# Shaping a nanobody for a halobacterial NAD-binding protein

The target, an NAD-binding protein from Halobacteria (possibly a single domain of it): MTRRTILRDTLARTAGPPTLLVVSDSHAGSMLASAFEPTADVRLVTDHRSAAGQLPDGVQVTVGDVTSLETLADAVDADAAVVALRRDRQAVLVTQLLRTHFDLETVVAVLNDPQRREAVADIATTVVCGSTLLATELRREIERSLPAFEPA

The starting nanobody: QVQLVESGGGLVQAGGSLTLSCVASGRTDSIRAMGWFRQAPGKEREFVAAILWIGGYTNYADSVKGRFTISRDDAKNTVYLQMNSLKPEETAVYYCAARIRRGGAFRPENFDYWGQGTQVTVSS

Structure prediction before any mutation:
Amino acid sequence: MTRRTILRDTLARTAGPPTLLVVSDSHAGSMLASAFEPTADVRLVTDHRSAAGQLPDGVQVTVGDVTSLETLADAVDADAAVVALRRDRQAVLVTQLLRTHFDLETVVAVLNDPQRREAVADIATTVVCGSTLLATELRREIERSLPAFEPA
Amino acid sequence: QVQLVESGGGLVQAGGSLTLSCVASGRTDSIRAMGWFRQAPGKEREFVAAILWIGGYTNYADSVKGRFTISRDDAKNTVYLQMNSLKPEETAVYYCAARIRRGGAFRPENFDYWGQGTQVTVSS
Repeated sequence: MTRRTILRDTLARTAGPPTLLVVSDSHAGSMLASAFEPTADVRLVTDHRSAAGQLPDGVQVTVGDVTSLETLADAVDADAAVVALRRDRQAVLVTQLLRTHFDLETVVAVLNDPQRREAVADIATTVVCGSTLLATELRREIERSLPAFEPA
Repeated sequence: QVQLVESGGGLVQAGGSLTLSCVASGRTDSIRAMGWFRQAPGKEREFVAAILWIGGYTNYADSVKGRFTISRDDAKNTVYLQMNSLKPEETAVYYCAARIRRGGAFRPENFDYWGQGTQVTVSS
């Protein structure tokens, strides 16, 4: 079962547009919020106002400490959440808060250290390893440019 | 396997107050959230207020914020809806609902068990 299938199943069960919470400290969160805005009620939680600068008017933005329960309060009425934070320890903490304090079923967490995947395995419904995805794509581009390059 | 029984409905003058009660029985240890929904004739069932069992977080429909208060009594497996400053447009059947699964927005399709409803009529 892939991360896309689990999230899609959750969103398909709602009547009307689903509510998606995005917790992020990078452009990845803003890009995701923009991508879902036409089909979801998107709420972006971020610690950087500048990440909000090019968002569609329909995206609700909360700026504050992403690890604070007050800043995360909109999670109480969300269908799913994505946690895309650069620091894995914060991503684990926020995922735990969303599952335990706000009782969300569907939380997709982005982690960079694959060894921390098991730290969220019981609390996140899907874990995406950002470092693995990046390395996979960079390898593909290098191999396209240097076809004689021997795989390691 | 959860039964919900509402009480406290009735006729009240506009500007008046009512308290609704909902008693849960059965597998109440499985409850993750409880809430109140209402349905006026010819309209869809709409969210009024809910409370998460873990954490105790509450949420309210915008139309009732500041006038309605949801609370719970764990020992009695009961939630209450205190309704103040009632308006005639709040005339509806009020339903108690319980959720035994994790999360989702507070929409009717995300609640697993429902009471029979109690009528609230607000006269002008």

The site combines helical target residues, including Val76 and Arg99 to Phe102, with loops carrying the acidic Asp77, Asp79, Asp103 and Glu105. The nanobody reaches it with its three binding loops, CDR1, CDR2 and CDR3. Residues are numbered sequentially along each chain, with no antibody numbering scheme.

All structures and binding effects here are inferred by computation, and none has been measured. Each design is compared with the parent sequence, meaning the best one so far, and every mutation is in the nanobody.

## The stretch from target Val76 to Asp79

What does histidine in place of Asn59, in CDR2, do?

Prediction: stability stays about the same, so the parent sequence is kept. Both side chains lie against target Val76 and Asp77 and hydrogen-bond to Asp77, so histidine seems simply to take over the job. Nanobody Leu52 loses contact with target Asp103.

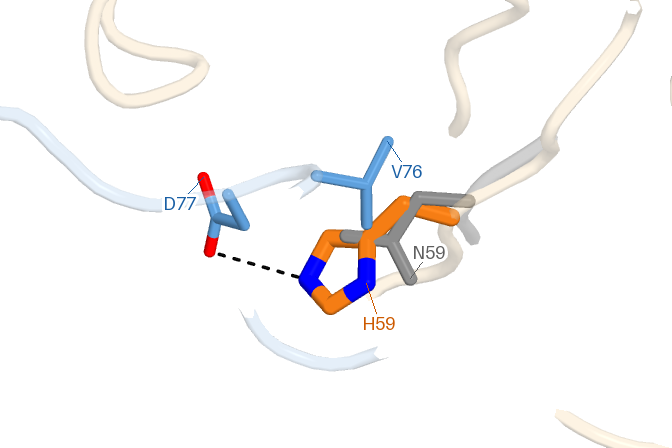
Histidine in place of Asn59 beside target Val76 and Asp77, with the old side chain gray, the new one orange and the target blue. These views use one predicted model apiece and draw its polar contacts as dashes; the text follows the consensus of the predictions, so the two can differ.

How does lysine in place of Ala105, in CDR3, fare?

Prediction: it destabilizes the complex and is dropped. Ala105 rests on target Asp77 and hydrogen-bonds through its backbone to Asp79. Lysine might seem a natural partner for these acids, but the variant has no reliable pose. A long side chain may not fit where the backbone comes so close.

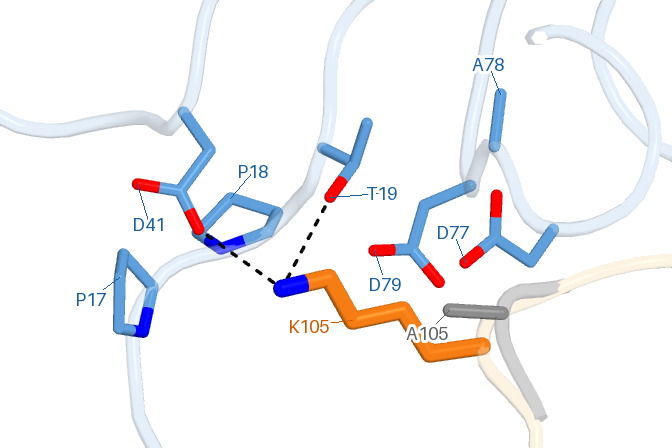
Lysine in place of Ala105, with target residues including Asp77, Ala78 and Asp79.

What about phenylalanine in place of Gly104, one step back along CDR3?

Prediction: the complex is greatly destabilized, and the glycine stays. Gly104 only grazes target Ala78 and Asp79, and the variant cannot be placed with confidence. Glycine takes little room and permits unusual backbone angles, either of which could matter in this parent sequence.

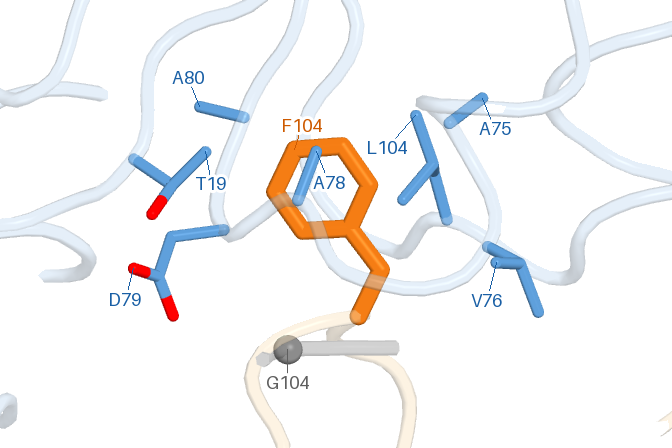
Phenylalanine in place of Gly104, overlaid on the parent's pose near target Val76, Ala78 and Asp79.

What follows from valine in place of Tyr57, in CDR2?

Prediction: this mutation stabilizes the complex and enters the parent sequence. Tyrosine covers target Val76, His101 and Phe102, while valine keeps the first two. Nanobody Leu52 also loses target Asp103, and Asn59 loses its hydrogen bond to Asp77. These losses do not explain the gain, though a compact hydrophobic group may sit more easily on this largely nonpolar patch.

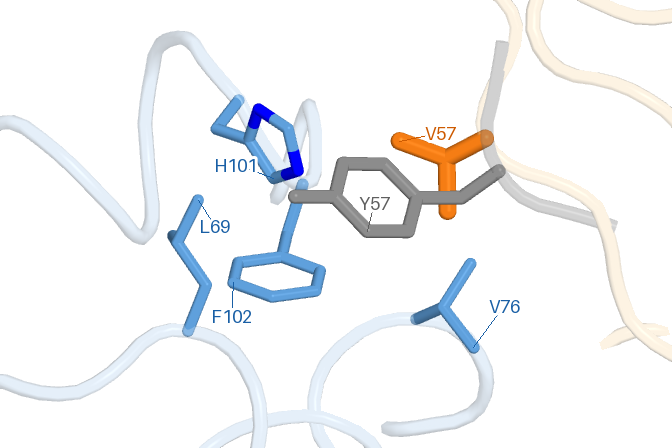
Valine in place of Tyr57, with target Val76, His101 and Phe102.

With Val57 present, what does histidine in place of Asn59 do?

Prediction: the complex is stabilized, and His59 is carried forward. In this parent sequence, Asn59 touches only target Val76. Histidine also reaches Asp77 and restores the hydrogen bond. That could explain why the same mutation made no difference earlier, when asparagine already supplied the bond.

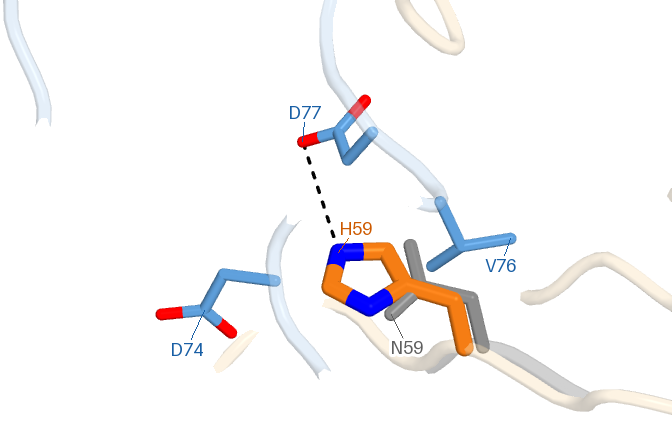
Histidine in place of Asn59, with target Asp74, Val76 and Asp77.

How does the complex respond to tyrosine in place of Phe106, in CDR3?

Prediction: it is destabilized, so Phe106 remains. Either ring lies on target Val76 and Asp77, with the same backbone hydrogen bond to Asp77. Nanobody Leu52 even regains target Asp103, and Gly103 adds a backbone bond to target Glu105. The contacts leave the result unexplained, although the added hydroxyl may be costly to bury.

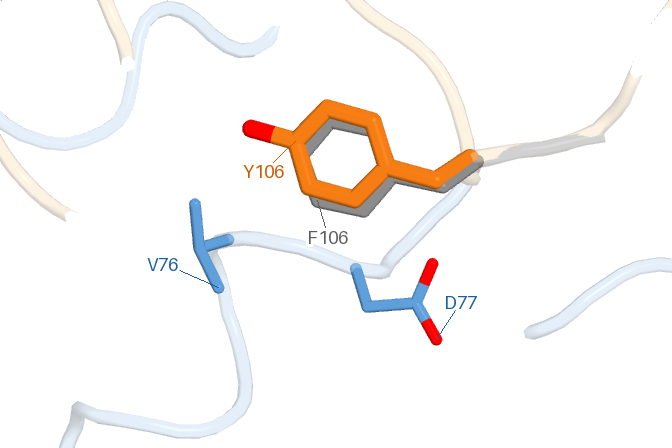
Tyrosine in place of Phe106, beside target Val76 and Asp77.

What happens with leucine in place of Gly104?

Prediction: a large destabilization, and the mutation is set aside. The glycine now brushes target Val76, Ala78 and Asp79, whereas the leucine variant yields no dependable pose. As with phenylalanine, the loop in its present setting may struggle to accommodate a side chain.

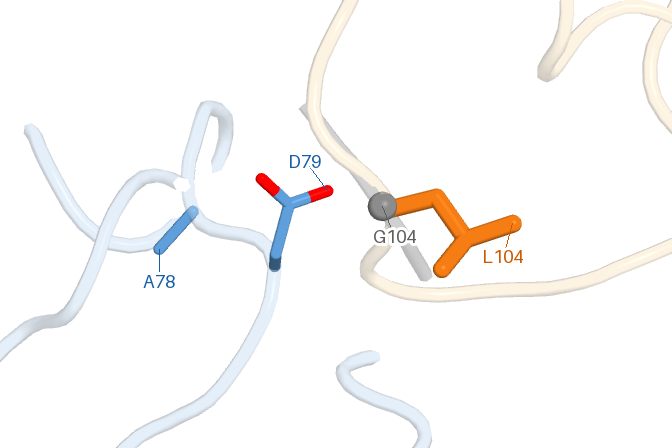
Leucine in place of Gly104, overlaid on the parent's pose near target Ala78 and Asp79.

## The arginines and their neighbours

What comes of combining serine in place of Arg32 in CDR1, alanine in place of Val57 and asparagine in place of His59?

Prediction: together they strongly destabilize the complex, and none is kept. In the parent sequence, Arg32 forms a salt bridge with target Asp103, Val57 covers Val76, His101 and Phe102, and His59 bonds to Asp77. The shorter replacements plausibly weaken all these contacts, but the variant has no trustworthy pose and the blame cannot be apportioned.

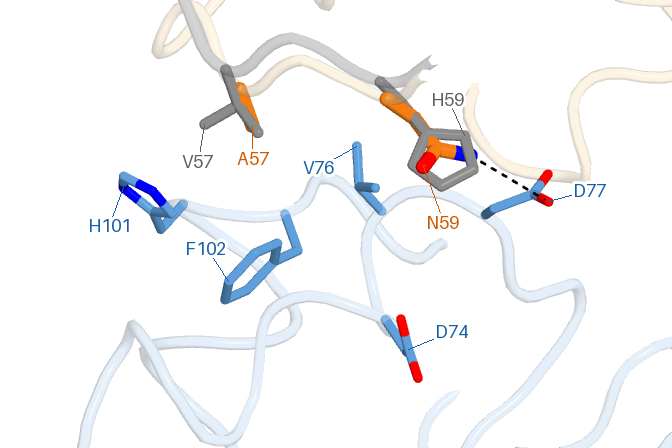
Alanine in place of Val57 and asparagine in place of His59, with target Val76, Asp77, His101 and Phe102.

What is the effect of tyrosine in place of Arg101, in CDR3?

Prediction: stability is essentially unchanged, as is the parent sequence. Arg101 only skims target Asp103, and tyrosine finds no lasting partner, which suggests a peripheral position. Nanobody Leu52 gains contact with Asp103. Meanwhile, nanobody Arg102 loses its salt bridge to that residue, its hydrogen bond to the target Arg99 backbone and its contact with target Leu104.

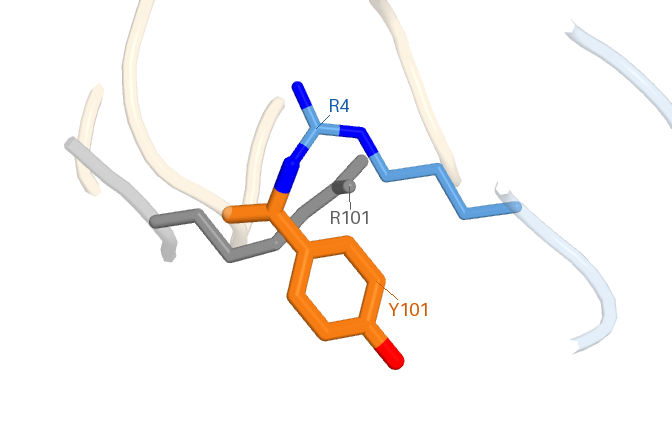
Tyrosine in place of Arg101, with target Arg4.

And tyrosine in place of Gly104?

Prediction: the complex is far less stable, so glycine is retained. Its light contacts with target Val76, Ala78 and Asp79 give way to a model with no settled pose. Crowding or lost loop flexibility is again a possible cause.

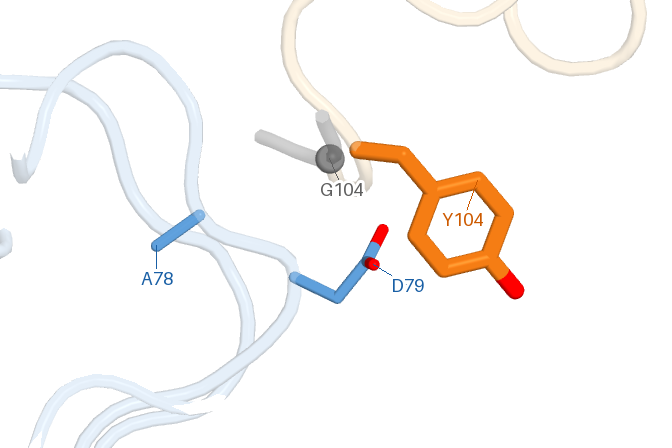
Tyrosine in place of Gly104, overlaid on the parent's pose near target Ala78 and Asp79.

How does a design fare with lysine in place of Val57, tryptophan in place of Phe106 and glutamate in place of Arg107, in CDR3?

Prediction: it heavily destabilizes the complex and is discarded. Lysine brings charge to the patch Val57 covers, and tryptophan enlarges the ring lying on target Val76 and Asp77. Glutamate replaces Arg107's salt bridge to target Asp79 with potential repulsion. Any of these could contribute, and no convincing pose emerges to distinguish them.

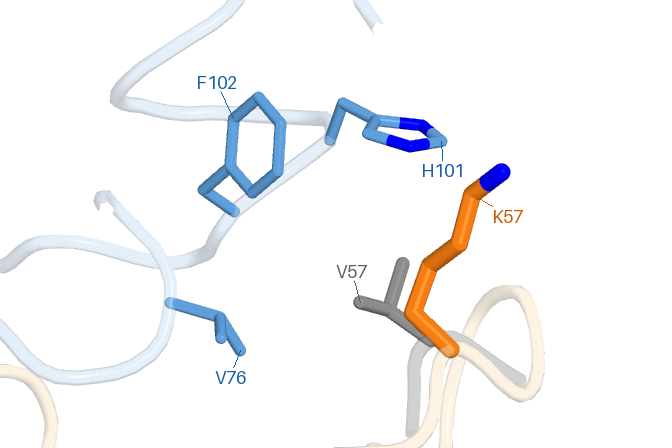
Lysine in place of Val57, overlaid on the parent's pose with target Val76, His101 and Phe102.

## The rim near target His101 and Asp79

What results from threonine in place of Gly55 in CDR2, tyrosine in place of Arg101 and leucine in place of Gly104?

Prediction: the combination stabilizes the complex and becomes the parent sequence. Gly55 had no steady contact, but threonine lies against target His101 and hydrogen-bonds to its backbone. Nanobody Leu104 settles on target Asp79, Gly103 gains a backbone bond to target Glu105, and Tyr101 has no persistent contact.

Alone, the leucine was strongly destabilizing in the models and the tyrosine neutral, so position 104 appears to depend on its context. Threonine's mix of hydroxyl and methyl suits its new contacts, but it is never tested separately and the credit belongs to the combination.

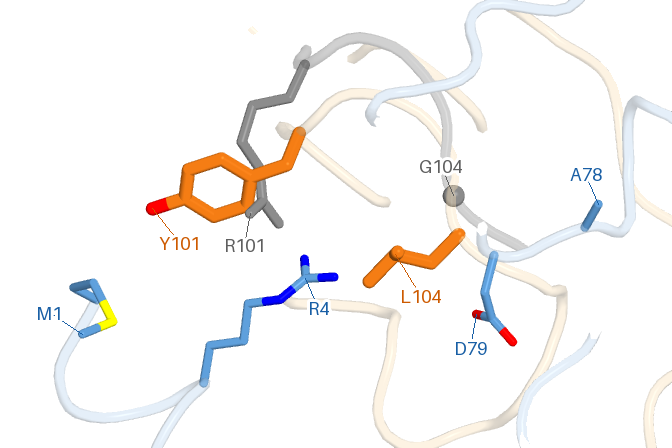
Leucine in place of Gly104 and tyrosine in place of Arg101, with target Arg4, Ala78 and Asp79.

What if CDR3 carries phenylalanine in place of Tyr101, tyrosine in place of Arg102 and phenylalanine in place of Leu104?

Prediction: stability falls sharply, and the parent sequence stands. Nanobody Arg102 spans target Arg99, Asp103, Leu104 and Glu105. Despite the like charge of Arg99, it bonds to that residue's backbone and forms a salt bridge with Asp103, which tyrosine cannot do. Position 101 has no steady contact to lose, while the ring at 104 may fit poorly against target Asp79. The pose is uncertain, and no single cause is isolated.

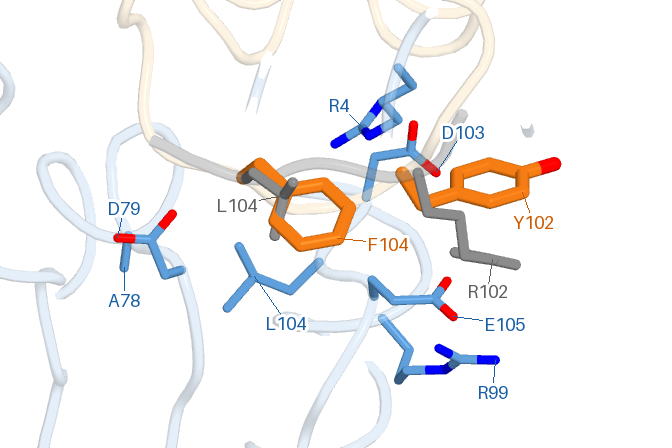
Tyrosine in place of Arg102 and phenylalanine in place of Leu104, overlaid on the parent's pose near target Asp79, Arg99, Asp103 and Glu105.

What does threonine in place of Ile54, in CDR2, change?

Prediction: there is no appreciable effect on stability, and Ile54 stays. Neither residue holds a contact with the target, which probably explains why polarity matters little here.

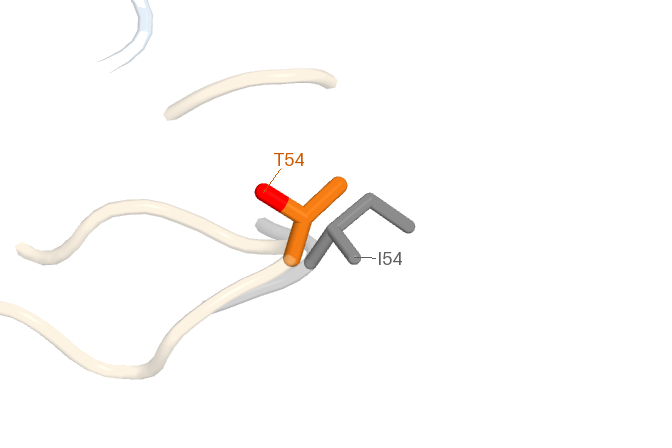
Threonine in place of Ile54, with no target residue near enough to draw.

How does isoleucine in place of Leu104 compare?

Prediction: it destabilizes the complex, so leucine is kept. Both isomers rest on target Asp79, and the contacts offer no explanation. Isoleucine branches closer to the backbone, which may constrain the loop.

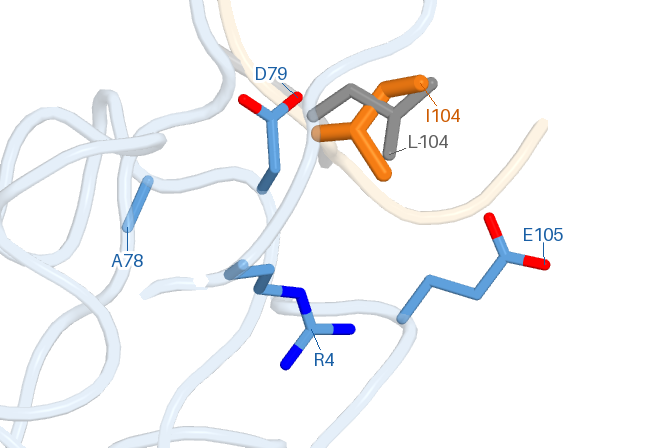
Isoleucine in place of Leu104, with target Ala78, Asp79 and Glu105.

## The whole interface

The best design overall: QVQLVESGGGLVQAGGSLTLSCVASGRTDSIRAMGWFRQAPGKEREFVAAILWITGVTHYADSVKGRFTISRDDAKNTVYLQMNSLKPEETAVYYCAARIYRGLAFRPENFDYWGQGTQVTVSS

It differs from the start at Thr55, Val57, His59, Tyr101 and Leu104. Its complex is predicted to be far more stable, with moderate confidence in the modelled interface.

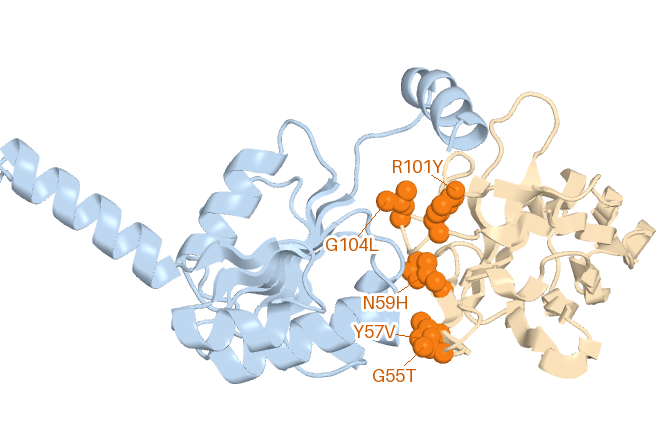
The whole final complex, with the target pale blue, the nanobody pale orange and the changed side chains as orange spheres.

## What this target wants

The predictions favor nonpolar cover for target Val76 and Phe102. Nanobody Leu52 and a compact Val57 reach both, while Phe106 lies over Val76 and Asp77. Alongside Val57, histidine is preferred at 59, although its hydrogen bond to Asp77 is absent from the final model.

The target's acids are met by nanobody arginines: Arg32 and Arg102 at Asp103, and Arg107 at Asp79. These are worth keeping, though they were only replaced alongside other mutations. Backbone hydrogen bonds from nanobody Gly103, Ala105 and Phe106 hold CDR3 close, and Thr55 adds a small polar contact at target His101.

In the nanobody, the models argue against lysine at 105, tyrosine at 106, and aromatic rings or isoleucine at 104. Leucine at 104 is favored only in company with Thr55 and Tyr101. Positions 54 and 101 make little contact and look the most forgiving.